# Editing a minibinder against YqfC

The target is sporulation protein YqfC from Sulfobacillus thermosulfidooxidans.

Target sequence: MKRGKNLTRVAQWLEIPPEVLVNVPRIEVVGHLQFRVENHRGLQKYGPEHIVLRLAEGYLVVRGKDLVIGWIDRGEILVTGQVHSLVFQEGQR

Starting binder sequence: MPSLEEDLAFVRAQLAEWKEQFYGFMEYVDEHPEELDEEEVEEQLDGFYDMYNDLMRRYEAYLRQQ

The two are predicted to dock like this:
Amino acid sequence: MKRGKNLTRVAQWLEIPPEVLVNVPRIEVVGHLQFRVENHRGLQKYGPEHIVLRLAEGYLVVRGKDLVIGWIDRGEILVTGQVHSLVFQEGQR
Amino acid sequence: MPSLEEDLAFVRAQLAEWKEQFYGFMEYVDEHPEELDEEEVEEQLDGFYDMYNDLMRRYEAYLRQQ
Repeated sequence: MKRGKNLTRVAQWLEIPPEVLVNVPRIEVVGHLQFRVENHRGLQKYGPEHIVLRLAEGYLVVRGKDLVIGWIDRGEILVTGQVHSLVFQEGQR
Repeated sequence: MPSLEEDLAFVRAQLAEWKEQFYGFMEYVDEHPEELDEEEVEEQLDGFYDMYNDLMRRYEAYLRQQ
């Protein structure tokens, strides 16, 4: 009761159901130097000006300059370089 | 003994080959959905990611020697 109560109260304060937090992509950007994406569903395409990640729903399209994947695994990617835009797009094959 | 420039060129070639094999795998999966289930695809992708990370770690180490 008490452990579950604390987690439930934090989610209620944020007004986000707890189960959504485990499936939502999370993006962190540090200045103009790098960004990190959590909860992606795989790398679709990459290059110095364009990175496309699959998400649980749709795609994340990143455009920039001198983009380099610093590290990637099943659920996390770290990219360095100059980020110009990040756009969520509907799923298309 | 290979020079630093030769080491960088070698890793660049390995990264180019990695990219070619990665896209080839993704195309194969798209064209043959019955050959691999989702777990098998994820396991193969983990292998591609591990290899990429190792190549980039080595590449960055060589760059620090410049």

Every structure and binding outcome here comes from computer prediction, not measurement.

## Along the target's Tyr46 and Ile69 strands

Q: Does Y23N+E60R reduce the binder's predicted affinity for the target?

A: No, it raises it, and this mutant becomes the template, the best design so far, on which new edits are made. In the binder's first helix, Asn23 gives up Tyr23's packing on target Lys45 but keeps the hydrogen bond to target Tyr46's backbone. In the second helix, Arg60 reaches the backbone of target Gly70, where Glu60 had no steady contact. Binder Met26 and Asp30 also engage target Gln44. Either edit could be responsible.

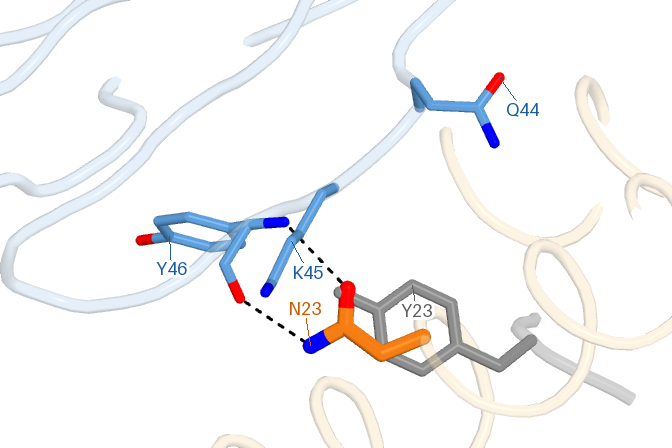
Y23N beside target Gln44, Lys45 and Tyr46, with the old side chain gray, the new one orange and the target blue. Only one of the repeated predictions is pictured each time, with dashes for its possible hydrogen bonds; a bond that most other predictions lack is treated as absent in the text.

Q: Can you tell me whether Y52L improves or worsens binding?

A: It is predicted to worsen it greatly. Binder Tyr52, in the second helix, packs on target Tyr46 and Ile69 and hydrogen-bonds to Tyr46 and the Ile69 backbone. Leu52 packs on target Ile72 instead, the pose shifts, and the contacts with target Gln44 disappear. Leucine probably lacks the reach and polar group this site favors.

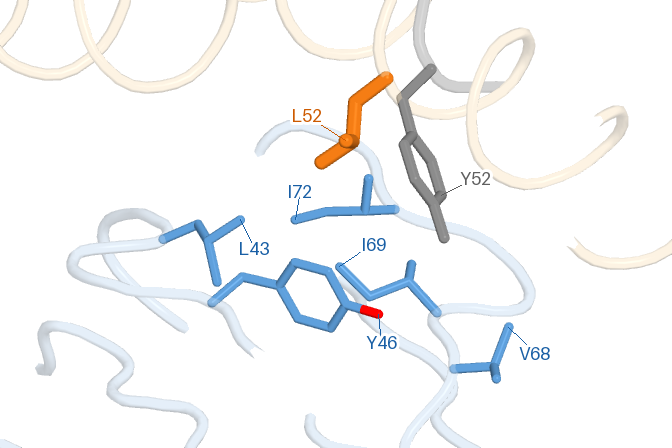
Y52L with target Tyr46, Ile69 and Ile72.

Q: Would you be so kind as to tell me whether V11I+K19Q+N23Y+Q44I binds more tightly or more loosely than the template?

A: Far more loosely, by prediction. Binder Gln19 trades Lys19's packing on target Tyr46 for a hydrogen bond to its backbone, and the restored Tyr23 packs on target Lys45 again. Binder positions 11 and 44 make no steady contact before or after. Binder Trp18 loses target Tyr46, while Met26 and Asp30 lose target Gln44, so the first helix may sit less well.

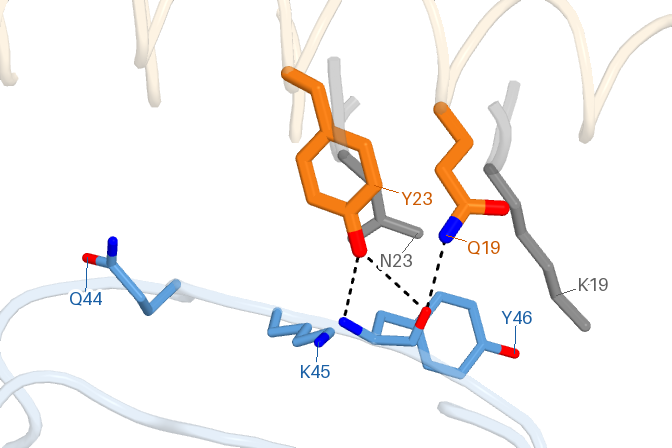
N23Y and K19Q near target Gln44, Lys45 and Tyr46.

## Around target Arg74, Ile69 and Leu43

Q: Does E42L compromise recognition of the target?

A: Yes, predicted recognition suffers. Glu42, in the binder's second helix, forms a salt bridge with Arg74 in a target loop. Leu42 packs on that arginine and hydrogen-bonds to it through the backbone, which apparently does not repay the lost charge pairing in this template.

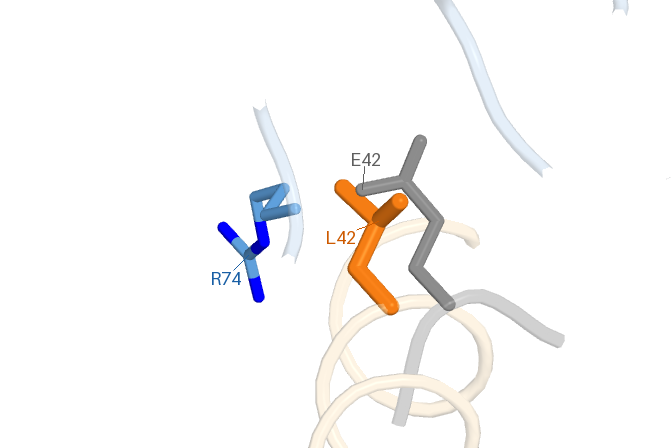
E42L beside target Arg74.

Q: What's the likely effect of Y52W?

A: Likely a gain in binding, and the mutant becomes the template. Binder Trp52 loses the tyrosine's hydrogen bond to target Tyr46 but still packs on Tyr46 and Ile69 and bonds to the Ile69 backbone. Its broader ring plausibly covers this hydrophobic patch better while still offering a hydrogen-bond donor, which leucine lacks.

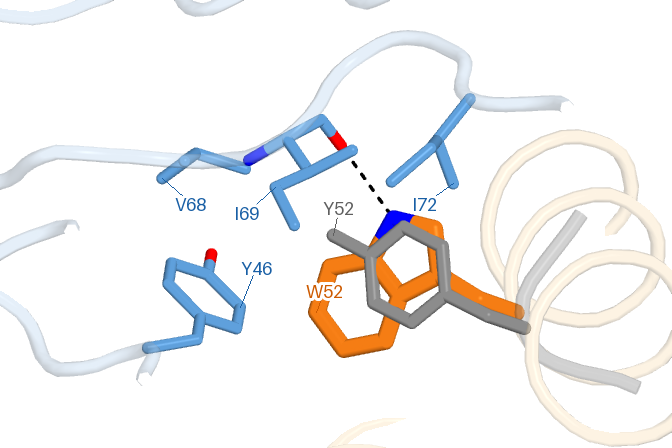
Y52W with target Tyr46, Val68, Ile69 and Ile72.

Q: Would F22L+N53T be a gain or a loss for binding?

A: A large predicted loss, with no reliable placement on the target. In the template, binder Phe22 lies against target Leu43, Gln44 and Lys45, while binder Asn53 packs on target Trp71 and hydrogen-bonds to the Ile72 backbone. The smaller replacements may fall short of these partners, but their effects cannot be separated.

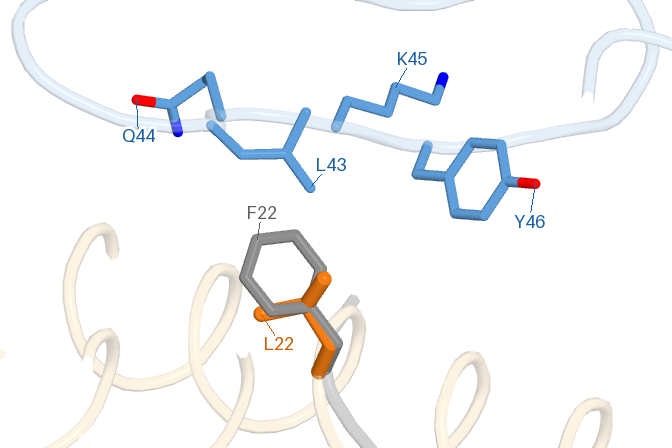
F22L laid onto the template's pose, near target Leu43, Gln44, Lys45 and Tyr46.

Q: Does M1G+K19I+E42L+L45Q reduce the binder's affinity?

A: No, predicted affinity rises, making this the new template. Binder Gln45 hydrogen-bonds to target Leu43's backbone, where Leu45 had no steady contact. Binder Ile19 packs on target Tyr46 as Lys19 did, and position 1 stays out of contact. Binder Glu42 only grazed target Arg41 and Arg74 in the outgoing template; now Leu42 packs on Arg74 and binder Glu39 forms a salt bridge with it. That may explain why E42L, harmful alone earlier, is tolerated here. Binder Asp30 also pairs with target Arg54. No single edit can claim the gain.

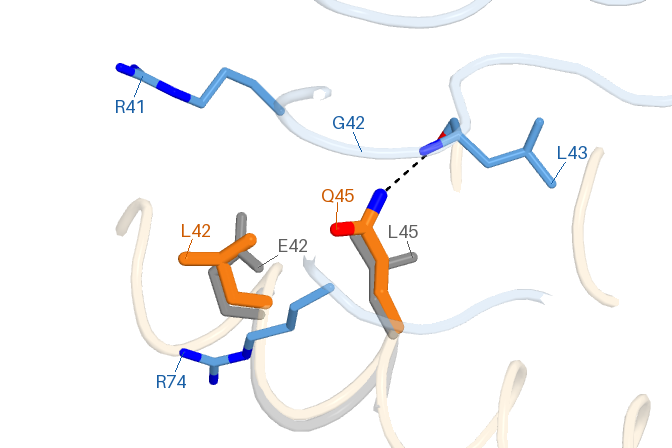
E42L and L45Q with target Arg41, Gly42, Leu43 and Arg74.

## Around target Trp71 to Arg74

Q: Can you tell me whether M26I+D30P+Y49L+N53Q improves or worsens binding?

A: It worsens predicted binding sharply, leaving no dependable pose. The edits replace binder Met26 and Asp30, which hold target Gln44, and Asn53, which meets target Trp71 and Ile72. They also remove binder Tyr49, which packs on target Leu43, Ile72 and Asp73 and bonds to the Leu43 backbone. Proline may additionally distort the first helix.

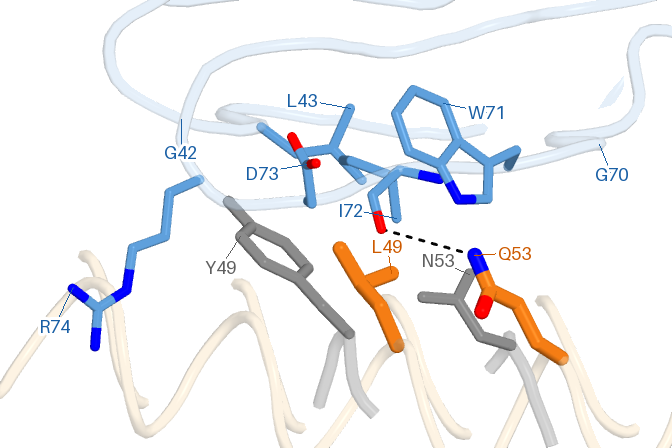
Y49L and N53Q with target Leu43, Trp71, Ile72 and Asp73.

Q: Would you kindly tell me whether N53Y binds more tightly or more loosely than the template?

A: More loosely, according to the prediction. Binder Asn53 packs on target Trp71 and bonds to the Ile72 backbone, whereas Tyr53 makes no steady contact. A short amide seems well matched to this strand's backbone, and a long ring does not substitute.

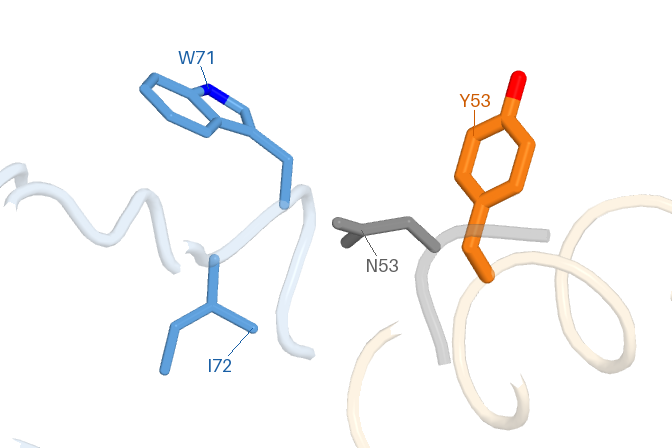
N53Y beside target Trp71 and Ile72.

Q: Does N23T+L42F+E43I+D46V compromise recognition of the target?

A: Yes, recognition is predicted to weaken. Binder Thr23 only brushes target Tyr46, losing Asn23's hydrogen bond. Binder Phe42 packs on target Arg74 as leucine did, but Ile43 loses Glu43's faint touch there, and Val46 loses Asp46's packing and salt bridge. The bridges from binder Glu39 and Asp30 also vanish. Removing acids around an arginine is a plausible cost, though not an isolated one.

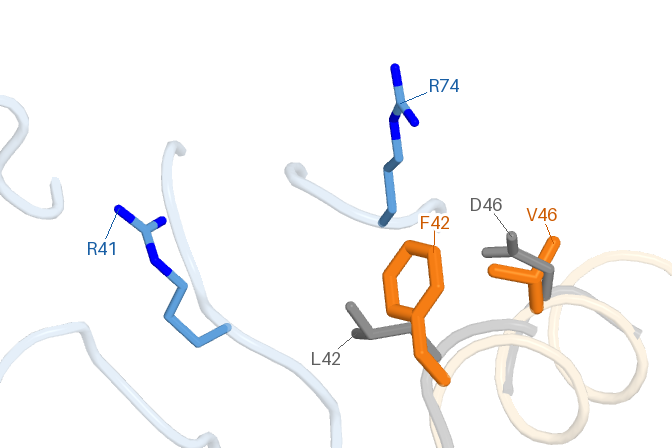
L42F and D46V near target Arg41 and Arg74.

Q: What's the likely effect of D30T+Y49D?

A: Likely a large loss in binding, and no trustworthy pose emerges. Threonine lacks the charge that pairs binder Asp30 with target Arg54. Aspartate cannot supply binder Tyr49's ring, and may put a negative charge near target Asp73. Either change could be damaging.

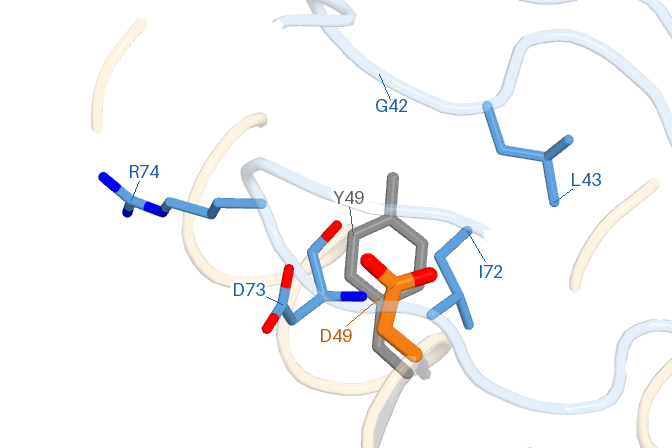
Y49D laid onto the template's pose, with target Leu43, Ile72, Asp73 and Arg74.

Q: Would N53W+M56W be a gain or a loss for binding?

A: A predicted loss. Binder Trp53 still packs on target Trp71 but lacks Asn53's bond to the Ile72 backbone. Binder Trp56 packs on target Val68 as Met56 did, while binder Arg60 loses its bond to target Gly70. The added bulk seems to cost hydrogen bonds without finding new partners.

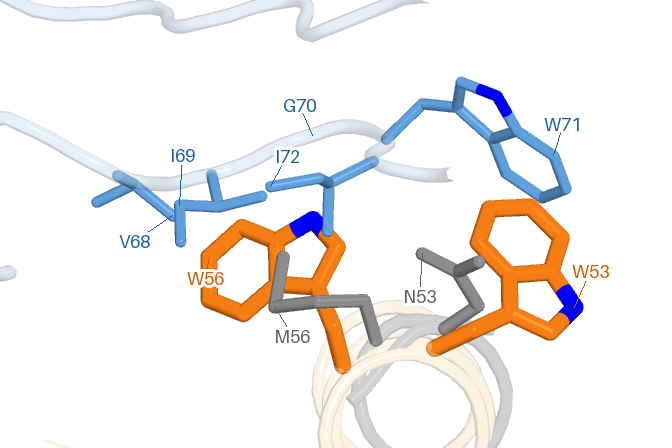
N53W and M56W along target Val68 to Ile72.

## Across both faces of the site

Q: Does N23W+M26L+D46E+N53Y reduce the binder's affinity?

A: Yes, predicted affinity falls steeply, and the binder cannot be placed with confidence. The edits alter binder Asn23 at target Tyr46, Met26 at target Gln44, Asp46 at target Arg74 and Asn53 at target Ile72. N53Y is already unfavorable alone; the larger drop suggests that the other edits add to the damage.

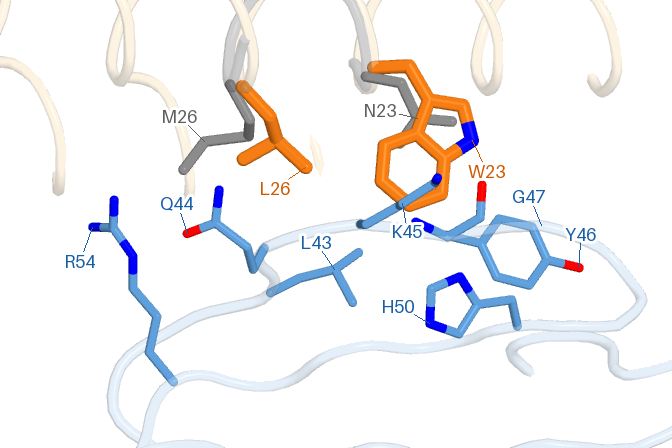
N23W and M26L laid onto the template's pose, near target Gln44, Lys45, Tyr46 and Arg54.

Q: Can you tell me whether N23D+E39L+L42N+Y49L improves or worsens binding?

A: It is expected to worsen it greatly, with no convincing pose. Unlike binder Asn23, aspartate has no side-chain donor for target Tyr46's backbone. Binder Glu39's charge and Leu42's hydrophobic side chain both leave target Arg74, and Leu49 lacks the hydroxyl and ring that binder Tyr49 presents to target Leu43. The blame cannot be divided.

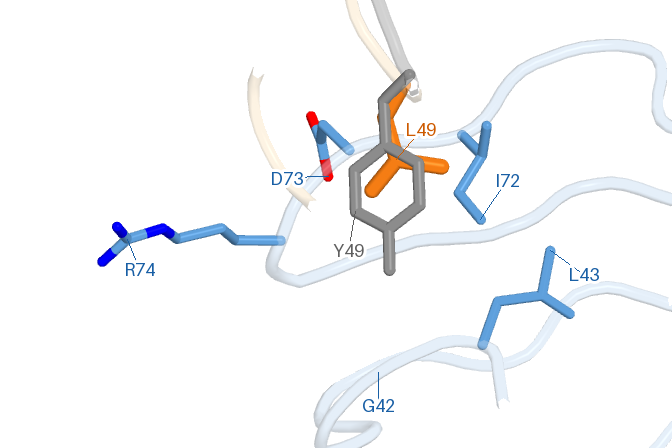
Y49L laid onto the template's pose, with target Gly42, Leu43, Ile72 and Asp73.

Q: Would you be so kind as to tell me whether F22I+N23M binds more tightly or more loosely than the template?

A: Much more loosely in the model, unfortunately. Binder Ile22 scarcely reaches target Leu43, on which Phe22 packed. Binder Met23 rests on target Lys45 in place of Asn23's bond to the Tyr46 backbone. Binder Tyr49 also trades packing on target Leu43 for Arg74, suggesting that the hold around Leu43 loosens.

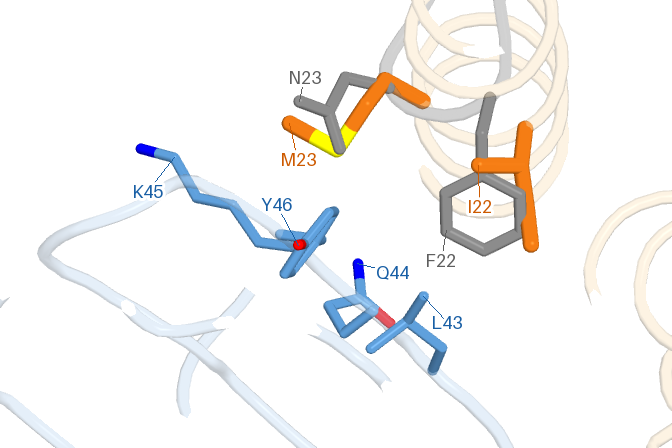
F22I and N23M with target Leu43, Gln44, Lys45 and Tyr46.

Q: Does F22Q compromise recognition of the target?

A: No, predicted recognition is about the same, and the template keeps Phe22. Binder Gln22 still packs on target Leu43 and adds a hydrogen bond to its backbone, while binder Gln45 loses its own bond there. Binder Trp18 also gains contact with Leu43. Reaching this residue seems to matter more than having an aromatic ring.

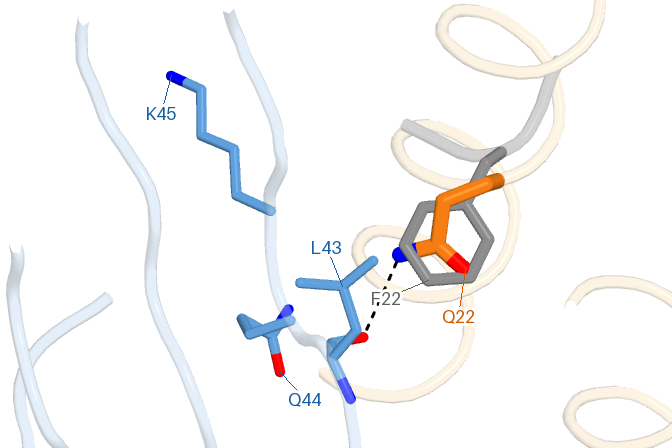
F22Q beside target Leu43, Gln44 and Lys45.

Q: What's the likely effect of D30E+D46Y+Y49R+W52L?

A: Likely a large loss in binding, with the pose left uncertain. Binder Glu30 lengthens the acid facing target Arg54, and binder Tyr46 removes an acid facing target Arg74. Arg49 and Leu52 replace the binder's rings on target Leu43 and Ile69. Leucine at 52 was costly alone earlier, so it probably contributes.

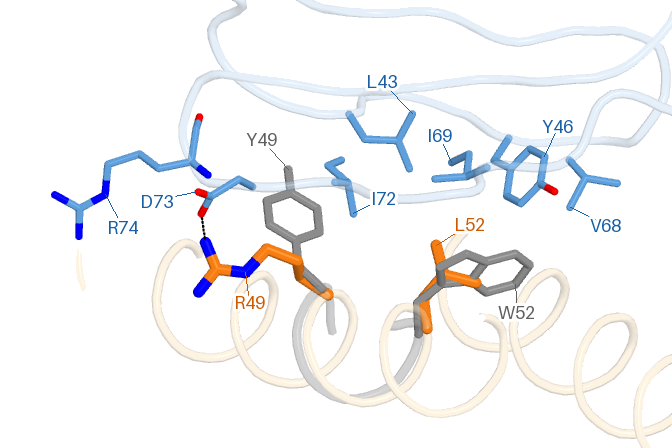
Y49R and W52L with target Leu43, Tyr46, Ile69 and Ile72.

## What YqfC wants from a binder

The best design is the remaining template, carrying M1G+K19I+Y23N+E42L+L45Q+Y52W+E60R. It is predicted to bind far better than the start, with a confidently modelled interface.

Final binder sequence: GPSLEEDLAFVRAQLAEWIEQFNGFMEYVDEHPEELDEEEVLEQQDGFYDMWNDLMRRYRAYLRQQ

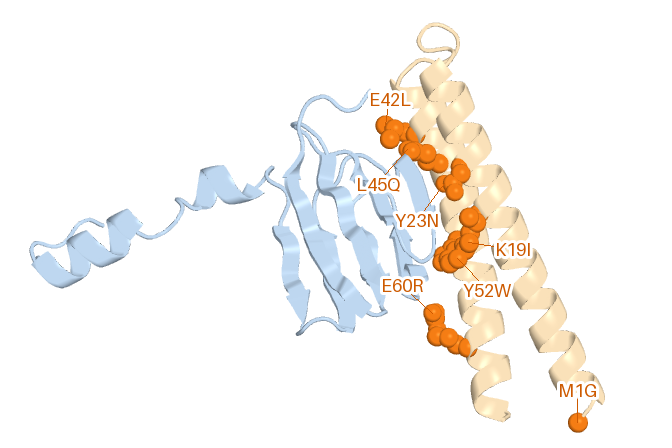
The final complex, with the target pale blue, the binder pale orange and side chains that differ from the start as orange spheres.

The predictions favor a large aromatic with a hydrogen-bond donor at binder position 52, ideally tryptophan, against target Tyr46 and Ile69. They also favor Tyr49 across target Leu43 and Ile72, though it was only replaced alongside other edits. Position 22 accepts phenylalanine or glutamine against target Leu43, while binder Ile19, Met26 and Met56 supply further packing.

Much of the modelled grip is on the target's backbone: binder Asn23 bonds to Tyr46, Gln45 to Leu43, Asn53 to Ile72 and Arg60 to Gly70. Of these, only Asn53 is supported by a single edit. Acids suit the target's arginines, with binder Asp30 at Arg54 and Glu39 and Asp46 at Arg74; leucine at 42 appears acceptable once Glu39 takes up the salt bridge.

The predictions argue against leucine at 52, bulky rings at 53, and combinations that remove Tyr49 or strip the acids facing target Arg74.